# Pairing a Nanobody with a Greasy Strand and a Basic Helix

The target is an SCP domain-containing protein from a Verrucomicrobiales bacterium, and the binder is a nanobody. The site poses a mixed chemical problem. A target strand, I87 to M89, offers oily side chains beside polar backbone groups. A neighbouring helical region adds small residues (A95, A96, G100), a lysine (K99), a tyrosine (Y103) and a histidine (H107). Basic R126 and the histidine H61 lie within reach too. A binder must cover the oily parts without leaving the polar groups unpartnered.

Both the structures and the binding outcomes described here come from computation; none was measured in a laboratory.

Target sequence: MGDNDKIAAKENVPDDERKGIQEVNEWRLLLGLNALIIDSKLCDASRGHSEDMERHKFFAHESPLAGKKTPWDRAANEGTKASGENIFMGSTLPAAANKGWFYSPGHHKNMFKGSHKQIGLGRYGRHWTQMFG

Starting nanobody sequence: EVQLVESGGGLVQPGGSLRLSCAASGRTSDIYQMGWFRQAPGQEREFVALILRAVDFTDYSDSAKGRFTISRDNAKNTVYLQMNSLKPEDTGVYFCAATVDDGRDRFYWGQGTQVTVSS

Residues are numbered sequentially along each chain, not by an antibody scheme. CDR1, CDR2 and CDR3 are the nanobody's three variable loops. Each step is compared with the working design, the best predicted binder up to that point.

## Step 1: R104A

This substitution left the predicted ranking about where it was, so the working design did not change. R104, in the binder's CDR3, made only slight contact with target H61 and E62. A104 kept a trace of the contact with H61. The likely reason for the small effect is that the arginine's charge and length were doing little at this edge of the interface.

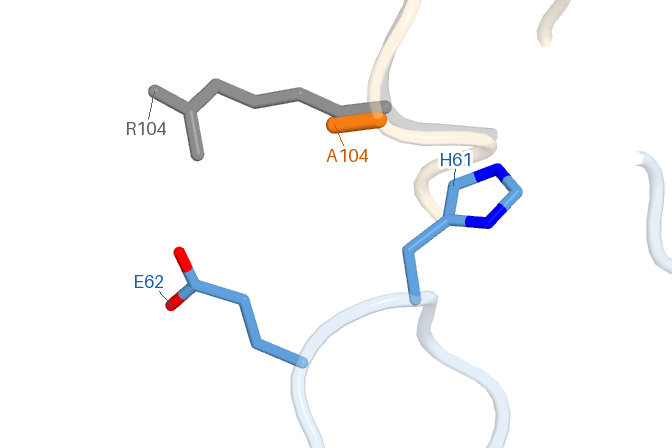
R104A, with the old side chain in gray, the new one in orange and target residues H61 and E62 in blue. Dashes in these pictures mark polar contacts in a single prediction; the description keeps to bonds found in a majority of the models.

## Step 2: Q33L + D59E + R104K

Together these substitutions ranked worse, and the working design stayed as it was. In CDR1, Q33 had lain against target F88 and hydrogen-bonded to the backbone of M89; L33 kept only the F88 contact. In CDR2, D59 had hydrogen-bonded to S91 and formed a salt bridge with R126, whereas E59 merely touched S91. K104 stayed at the margin, near A60 and H61. The lost polar contacts probably contributed, but the step cannot divide the blame between positions 33 and 59.

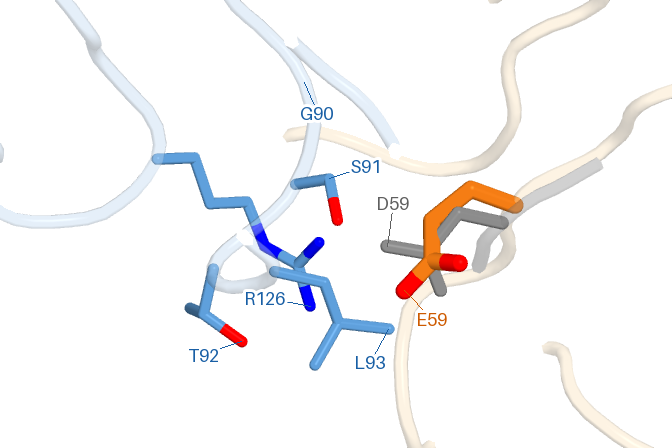
D59E beside target residues G90, S91, T92, L93 and R126.

## Step 3: Y32L + F57L

By the model, this pair was far less likely to bind, and it was not carried forward. Y32, in CDR1, had hydrogen-bonded to the backbone of target I87 and rested against S104 and H107. F57, in CDR2, had covered A96 and K99. Both substitutions replace an aromatic ring with a smaller oily chain, and leucine also lacks tyrosine's hydroxyl. The model gave no reliable placement for the new side chains, so their contacts cannot be described, nor the two effects separated.

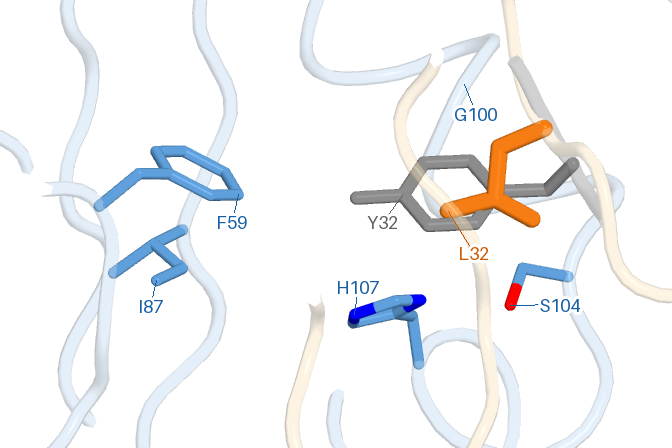
Y32L near target residues F59, I87, G100, S104 and H107.

## Step 4: V55I + R104K

This pair was a better predicted binder and became the working design. V55, in CDR2, had touched target Y103; the larger I55 reached K99 as well. K104 kept a positive charge in CDR3 and still met the target only lightly, at A60 and H61. The added oily surface at position 55 is a plausible source of the gain, though the two substitutions were not tested apart.

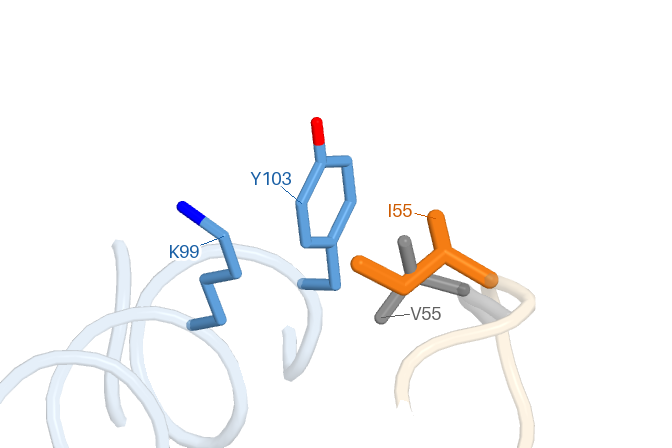
V55I against target residues K99 and Y103.

## Step 5: F57R + D59N + T99S

The predicted effect was strongly negative, so I55 and K104 remained in a working design that was otherwise unchanged. F57 had lain over target A96 and K99, D59 had hydrogen-bonded to S91 and touched L93, and T99, in CDR3, had rested on F59. R57 would bring a positive charge towards the lysine, a likely source of repulsion, while N59 gives up a negative charge. With no dependable pose for the new complex, the share of each substitution, T99S included, stays unknown.

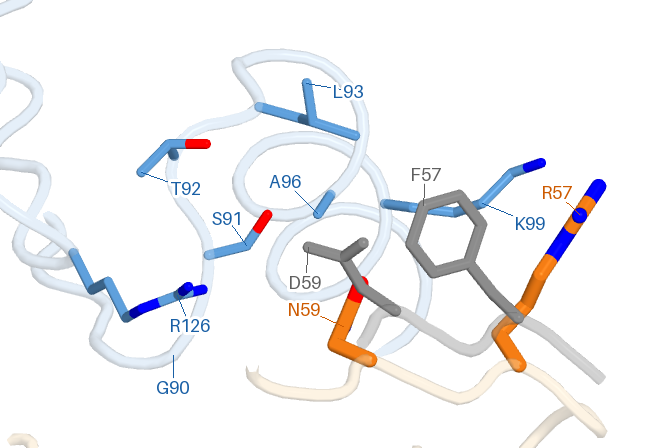
D59N and F57R near target residues G90, S91, T92, L93, A96, K99 and R126.

## Step 6: D59W + D101Y

This double substitution ranked far worse and was set aside. It removed two acids. D59 had hydrogen-bonded to target S91, while D101, in CDR3, had hydrogen-bonded to S104 and to the backbone of G106, and lain against H107. Large aromatic side chains cannot replace the acids' negative charge, which may be why the pair failed. The new contacts were not resolved, and neither position was tested alone.

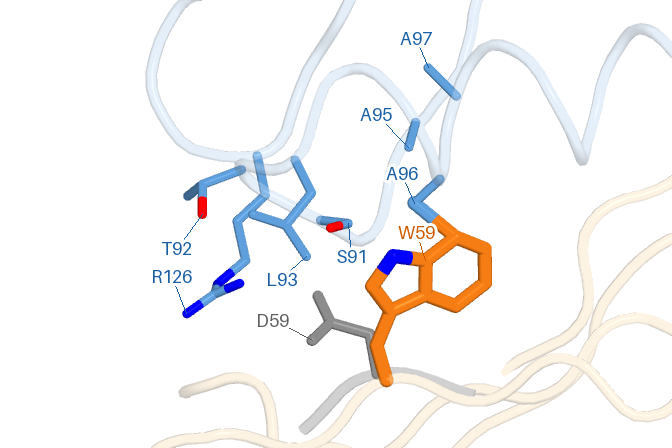
D59W near target residues S91, T92, L93, A95, A96, A97 and R126.

## Step 7: Y32L

Alone, this substitution still made a far poorer predicted binder, and Y32 was retained. L32 kept contact with target G100, S104 and H107 and even added F88. What disappeared was the tyrosine's hydrogen bond to the backbone of I87. Oily contact therefore seems an inadequate substitute for a side chain that is both aromatic and able to hydrogen-bond.

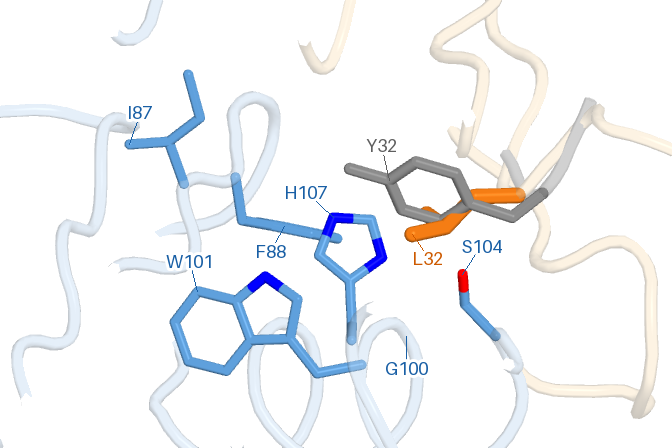
Y32L with target residues I87, F88, G100, W101, S104 and H107.

## Step 8: Y32D + L52T + I55L

The model ranked this trio far worse, leaving the working design intact. D32 replaced the aromatic ring with a small charged group. In CDR2, T52 replaced a leucine that had covered target K99 and G100, and L55 replaced an isoleucine touching K99 and Y103. Losing Y32 may be enough to explain the fall, given the previous step. The new side chains had no trustworthy placement, so the parts played by positions 52 and 55 remain open.

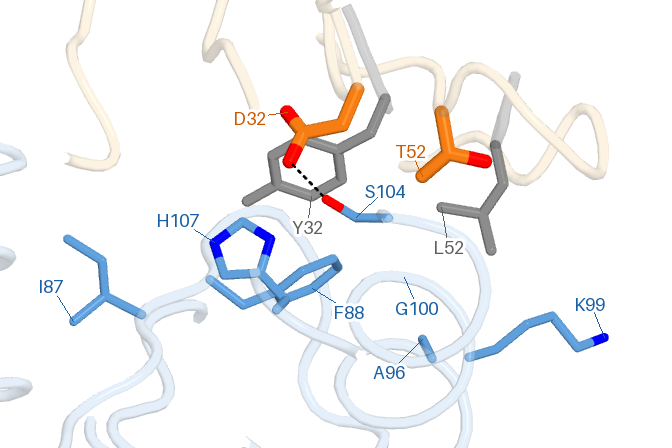
Y32D and L52T near target residues I87, F88, A96, K99, G100, S104 and H107.

## Step 9: Y32G

Here too the predicted effect was strongly negative, and the tyrosine stayed. Glycine has no side chain to replace the hydrogen bond to I87's backbone or the contacts with target G100, S104 and H107, and no steady contact remained at position 32. Nearby, L50 lost its contact with S91 and D59 its contact with L93. The simplest inference is that an important anchor was removed.

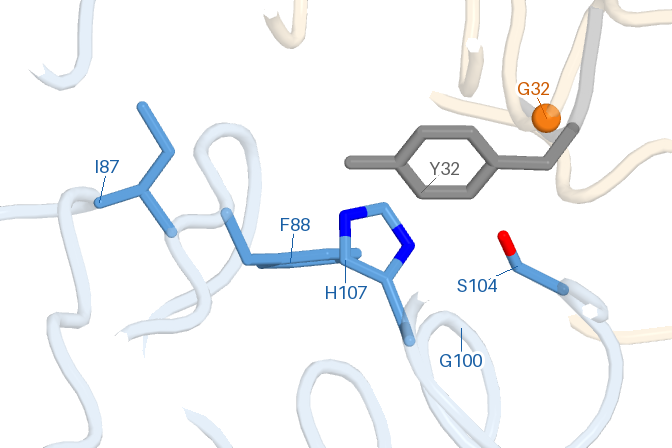
Y32G facing target residues I87, F88, G100, S104 and H107.

## Step 10: F57Q

This single substitution was much less likely to bind, by the model, so F57 was kept. Q57 still touched target A96 but lost K99. Around it, L50 lost S91, L52 lost K99, and D59 exchanged L93 for G90. The backbone of Y60 gained a hydrogen bond to R126, which evidently did not compensate. A polar amide is probably a poor replacement for an aromatic ring over this mostly oily patch.

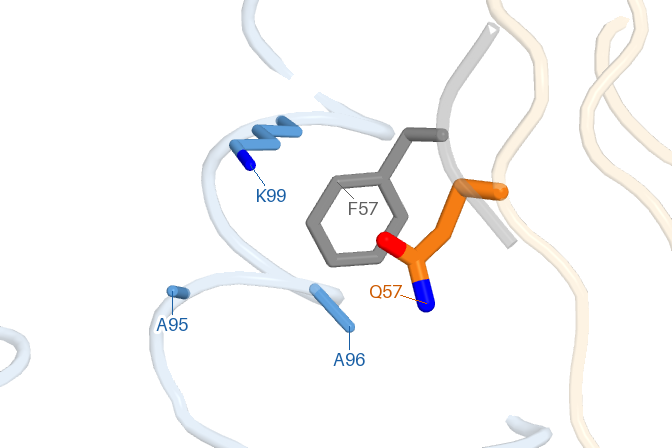
F57Q against target residues A95, A96 and K99.

## Step 11: Q33N + D105F + F107W

The combination was a far poorer predicted binder and was not adopted. Q33 had held the backbone of target M89 and touched F88. In CDR3, D105 had hydrogen-bonded to H61 and H107, and F107 had rested on F59 and M89. Phenylalanine at 105 cannot make the acid's side-chain hydrogen bonds, a plausible handicap. The new arrangement was too uncertain to show what N33 and W107 did.

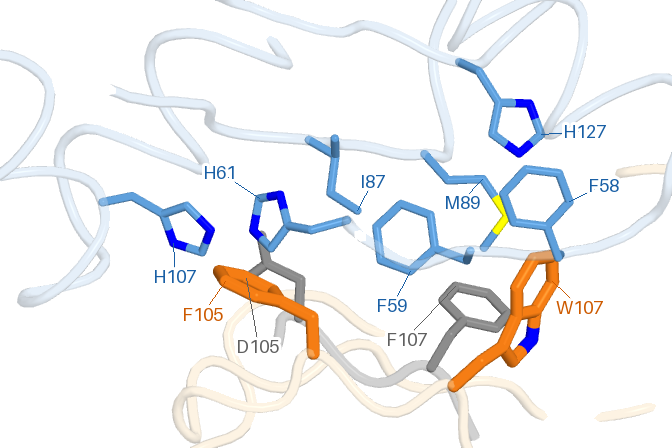
D105F and F107W near target residues F58, F59, H61, I87, M89, H107 and H127.

## Step 12: T99Q

This substitution ranked far better and joined the working design. T99 had touched only target F59. Q99 kept that contact and its side chain added a hydrogen bond to the backbone of I87. Y32 also gained contact with F88, and F57 with A95. Because T99Q was made alone, the gain belongs to it; the likely reason is that the longer, polar side chain can satisfy a backbone group on the strand while still covering F59.

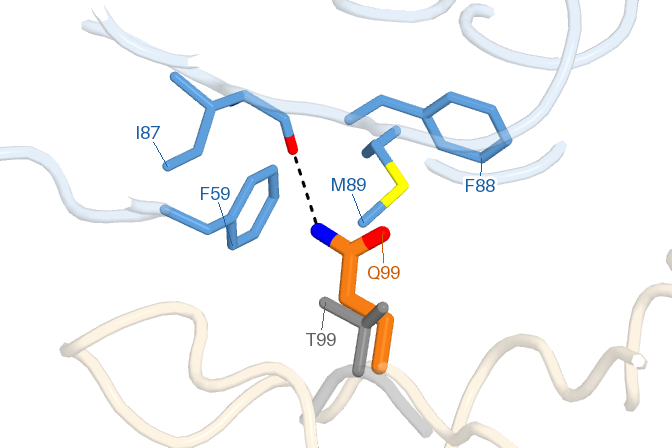
T99Q beside target residues F59, I87, F88 and M89.

## Step 13: D30S + Q33A + F107L

Together these substitutions ranked better and were all carried forward. Position 30, in CDR1, had no steady target contact before or after. A33 gave up the hydrogen bond to the backbone of target M89 and kept only a faint touch on F88. L107 still covered F59 and M89. Elsewhere L52 gained F88, D59 regained its salt bridge with R126, and the backbone of Y60 hydrogen-bonded to R126. Against that, Q99 lost its bond to I87's backbone, L50 lost S91 and D59 lost L93. These mixed changes do not show which substitution helped.

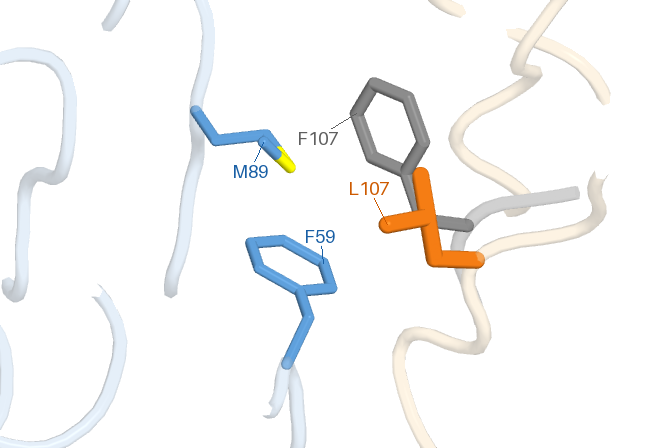
F107L against target residues F59 and M89.

## Step 14: A54P + D101E

The model saw no clear difference, so A54 and D101 stayed. P54 kept the contact with target Y103. E101 preserved the hydrogen bonds to S104 and to the backbone of G106, along with contact with H107. L52 gained A96 and D59 gained L93, while Y60's backbone bond to R126 was lost. Keeping the acid at position 101 probably explains why so little changed.

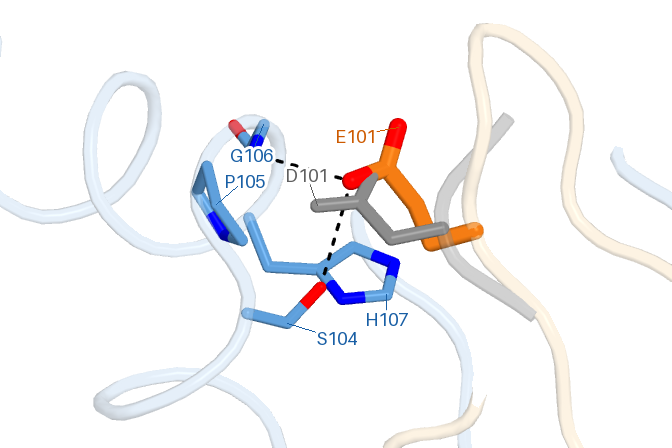
D101E near target residues S104, P105, G106 and H107.

## Step 15: L52Y + D101P

This pair had a strongly negative predicted effect and was rejected. L52 had covered target F88, K99 and G100, and D101 had held S104 and the backbone of G106. Proline cannot make the acid's side-chain hydrogen bonds, and tyrosine is bulkier than leucine; either could be responsible. No firm pose was available to decide between them.

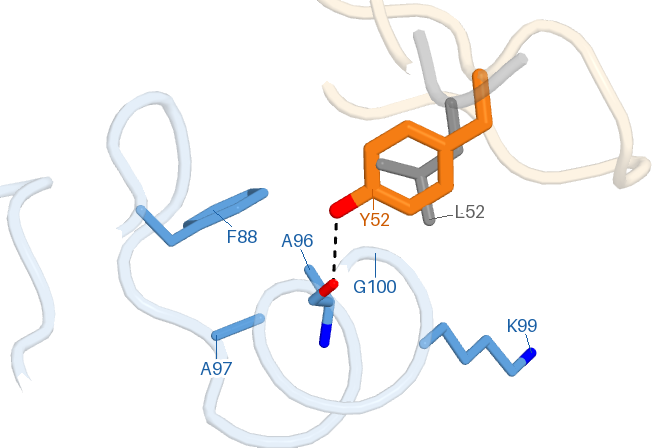
L52Y near target residues F88, A96, A97, K99 and G100.

## The best predicted design

The overall best was the working design from step 13, which carries D30S, Q33A, V55I, T99Q, R104K and F107L. It ranked far better than the starting nanobody. In its modelled complex, the side chain of Q99 hydrogen-bonds to the backbone of target M89, the group Q33 had held at the start.

Final nanobody sequence: EVQLVESGGGLVQPGGSLRLSCAASGRTSSIYAMGWFRQAPGQEREFVALILRAIDFTDYSDSAKGRFTISRDNAKNTVYLQMNSLKPEDTGVYFCAAQVDDGKDRLYWGQGTQVTVSS

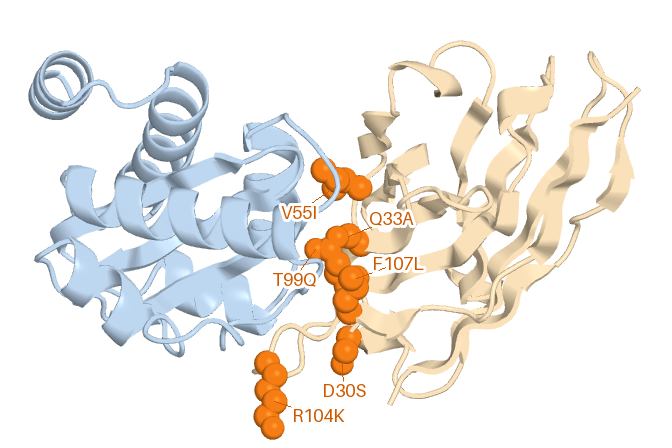
The whole final complex, with the target in pale blue, the binder in pale orange and the side chains that differ from the start as orange spheres.

## What this target wants from a binder

The predictions favor tyrosine at binder position 32, where it joins the backbone of target I87 to the surface around H107. Leucine and glycine each failed there alone, and aspartate failed in a combination. They also favor an aromatic ring at 57, over A95, A96 and K99: glutamine failed alone, while leucine and arginine failed in company.

At position 99, a side chain that can both cover F59 and hydrogen-bond to the strand's backbone is favored. Glutamine's advantage over threonine is the clearest single gain. With Q99 present, position 33 could become alanine within a favorable set, so a hydrogen bond from 33 does not look indispensable.

Acids suit positions 59, 101 and 105, which face S91 and R126, S104 and G106, and H61 and H107 respectively. Glutamate at 101 was tolerated alongside A54P, but glutamate at 59 appeared in a set that ranked worse. Exchanging these acids for aromatic residues is best avoided, although every such test was combined with other substitutions.

Oily side chains fit positions 52, 55 and 107. Leucine at 52, isoleucine at 55 and leucine at 107 are all in the best design, but none of these preferences was isolated. Position 104 sits at the margin and seems permissive, so effort is better spent on the strand, the helix and their polar partners.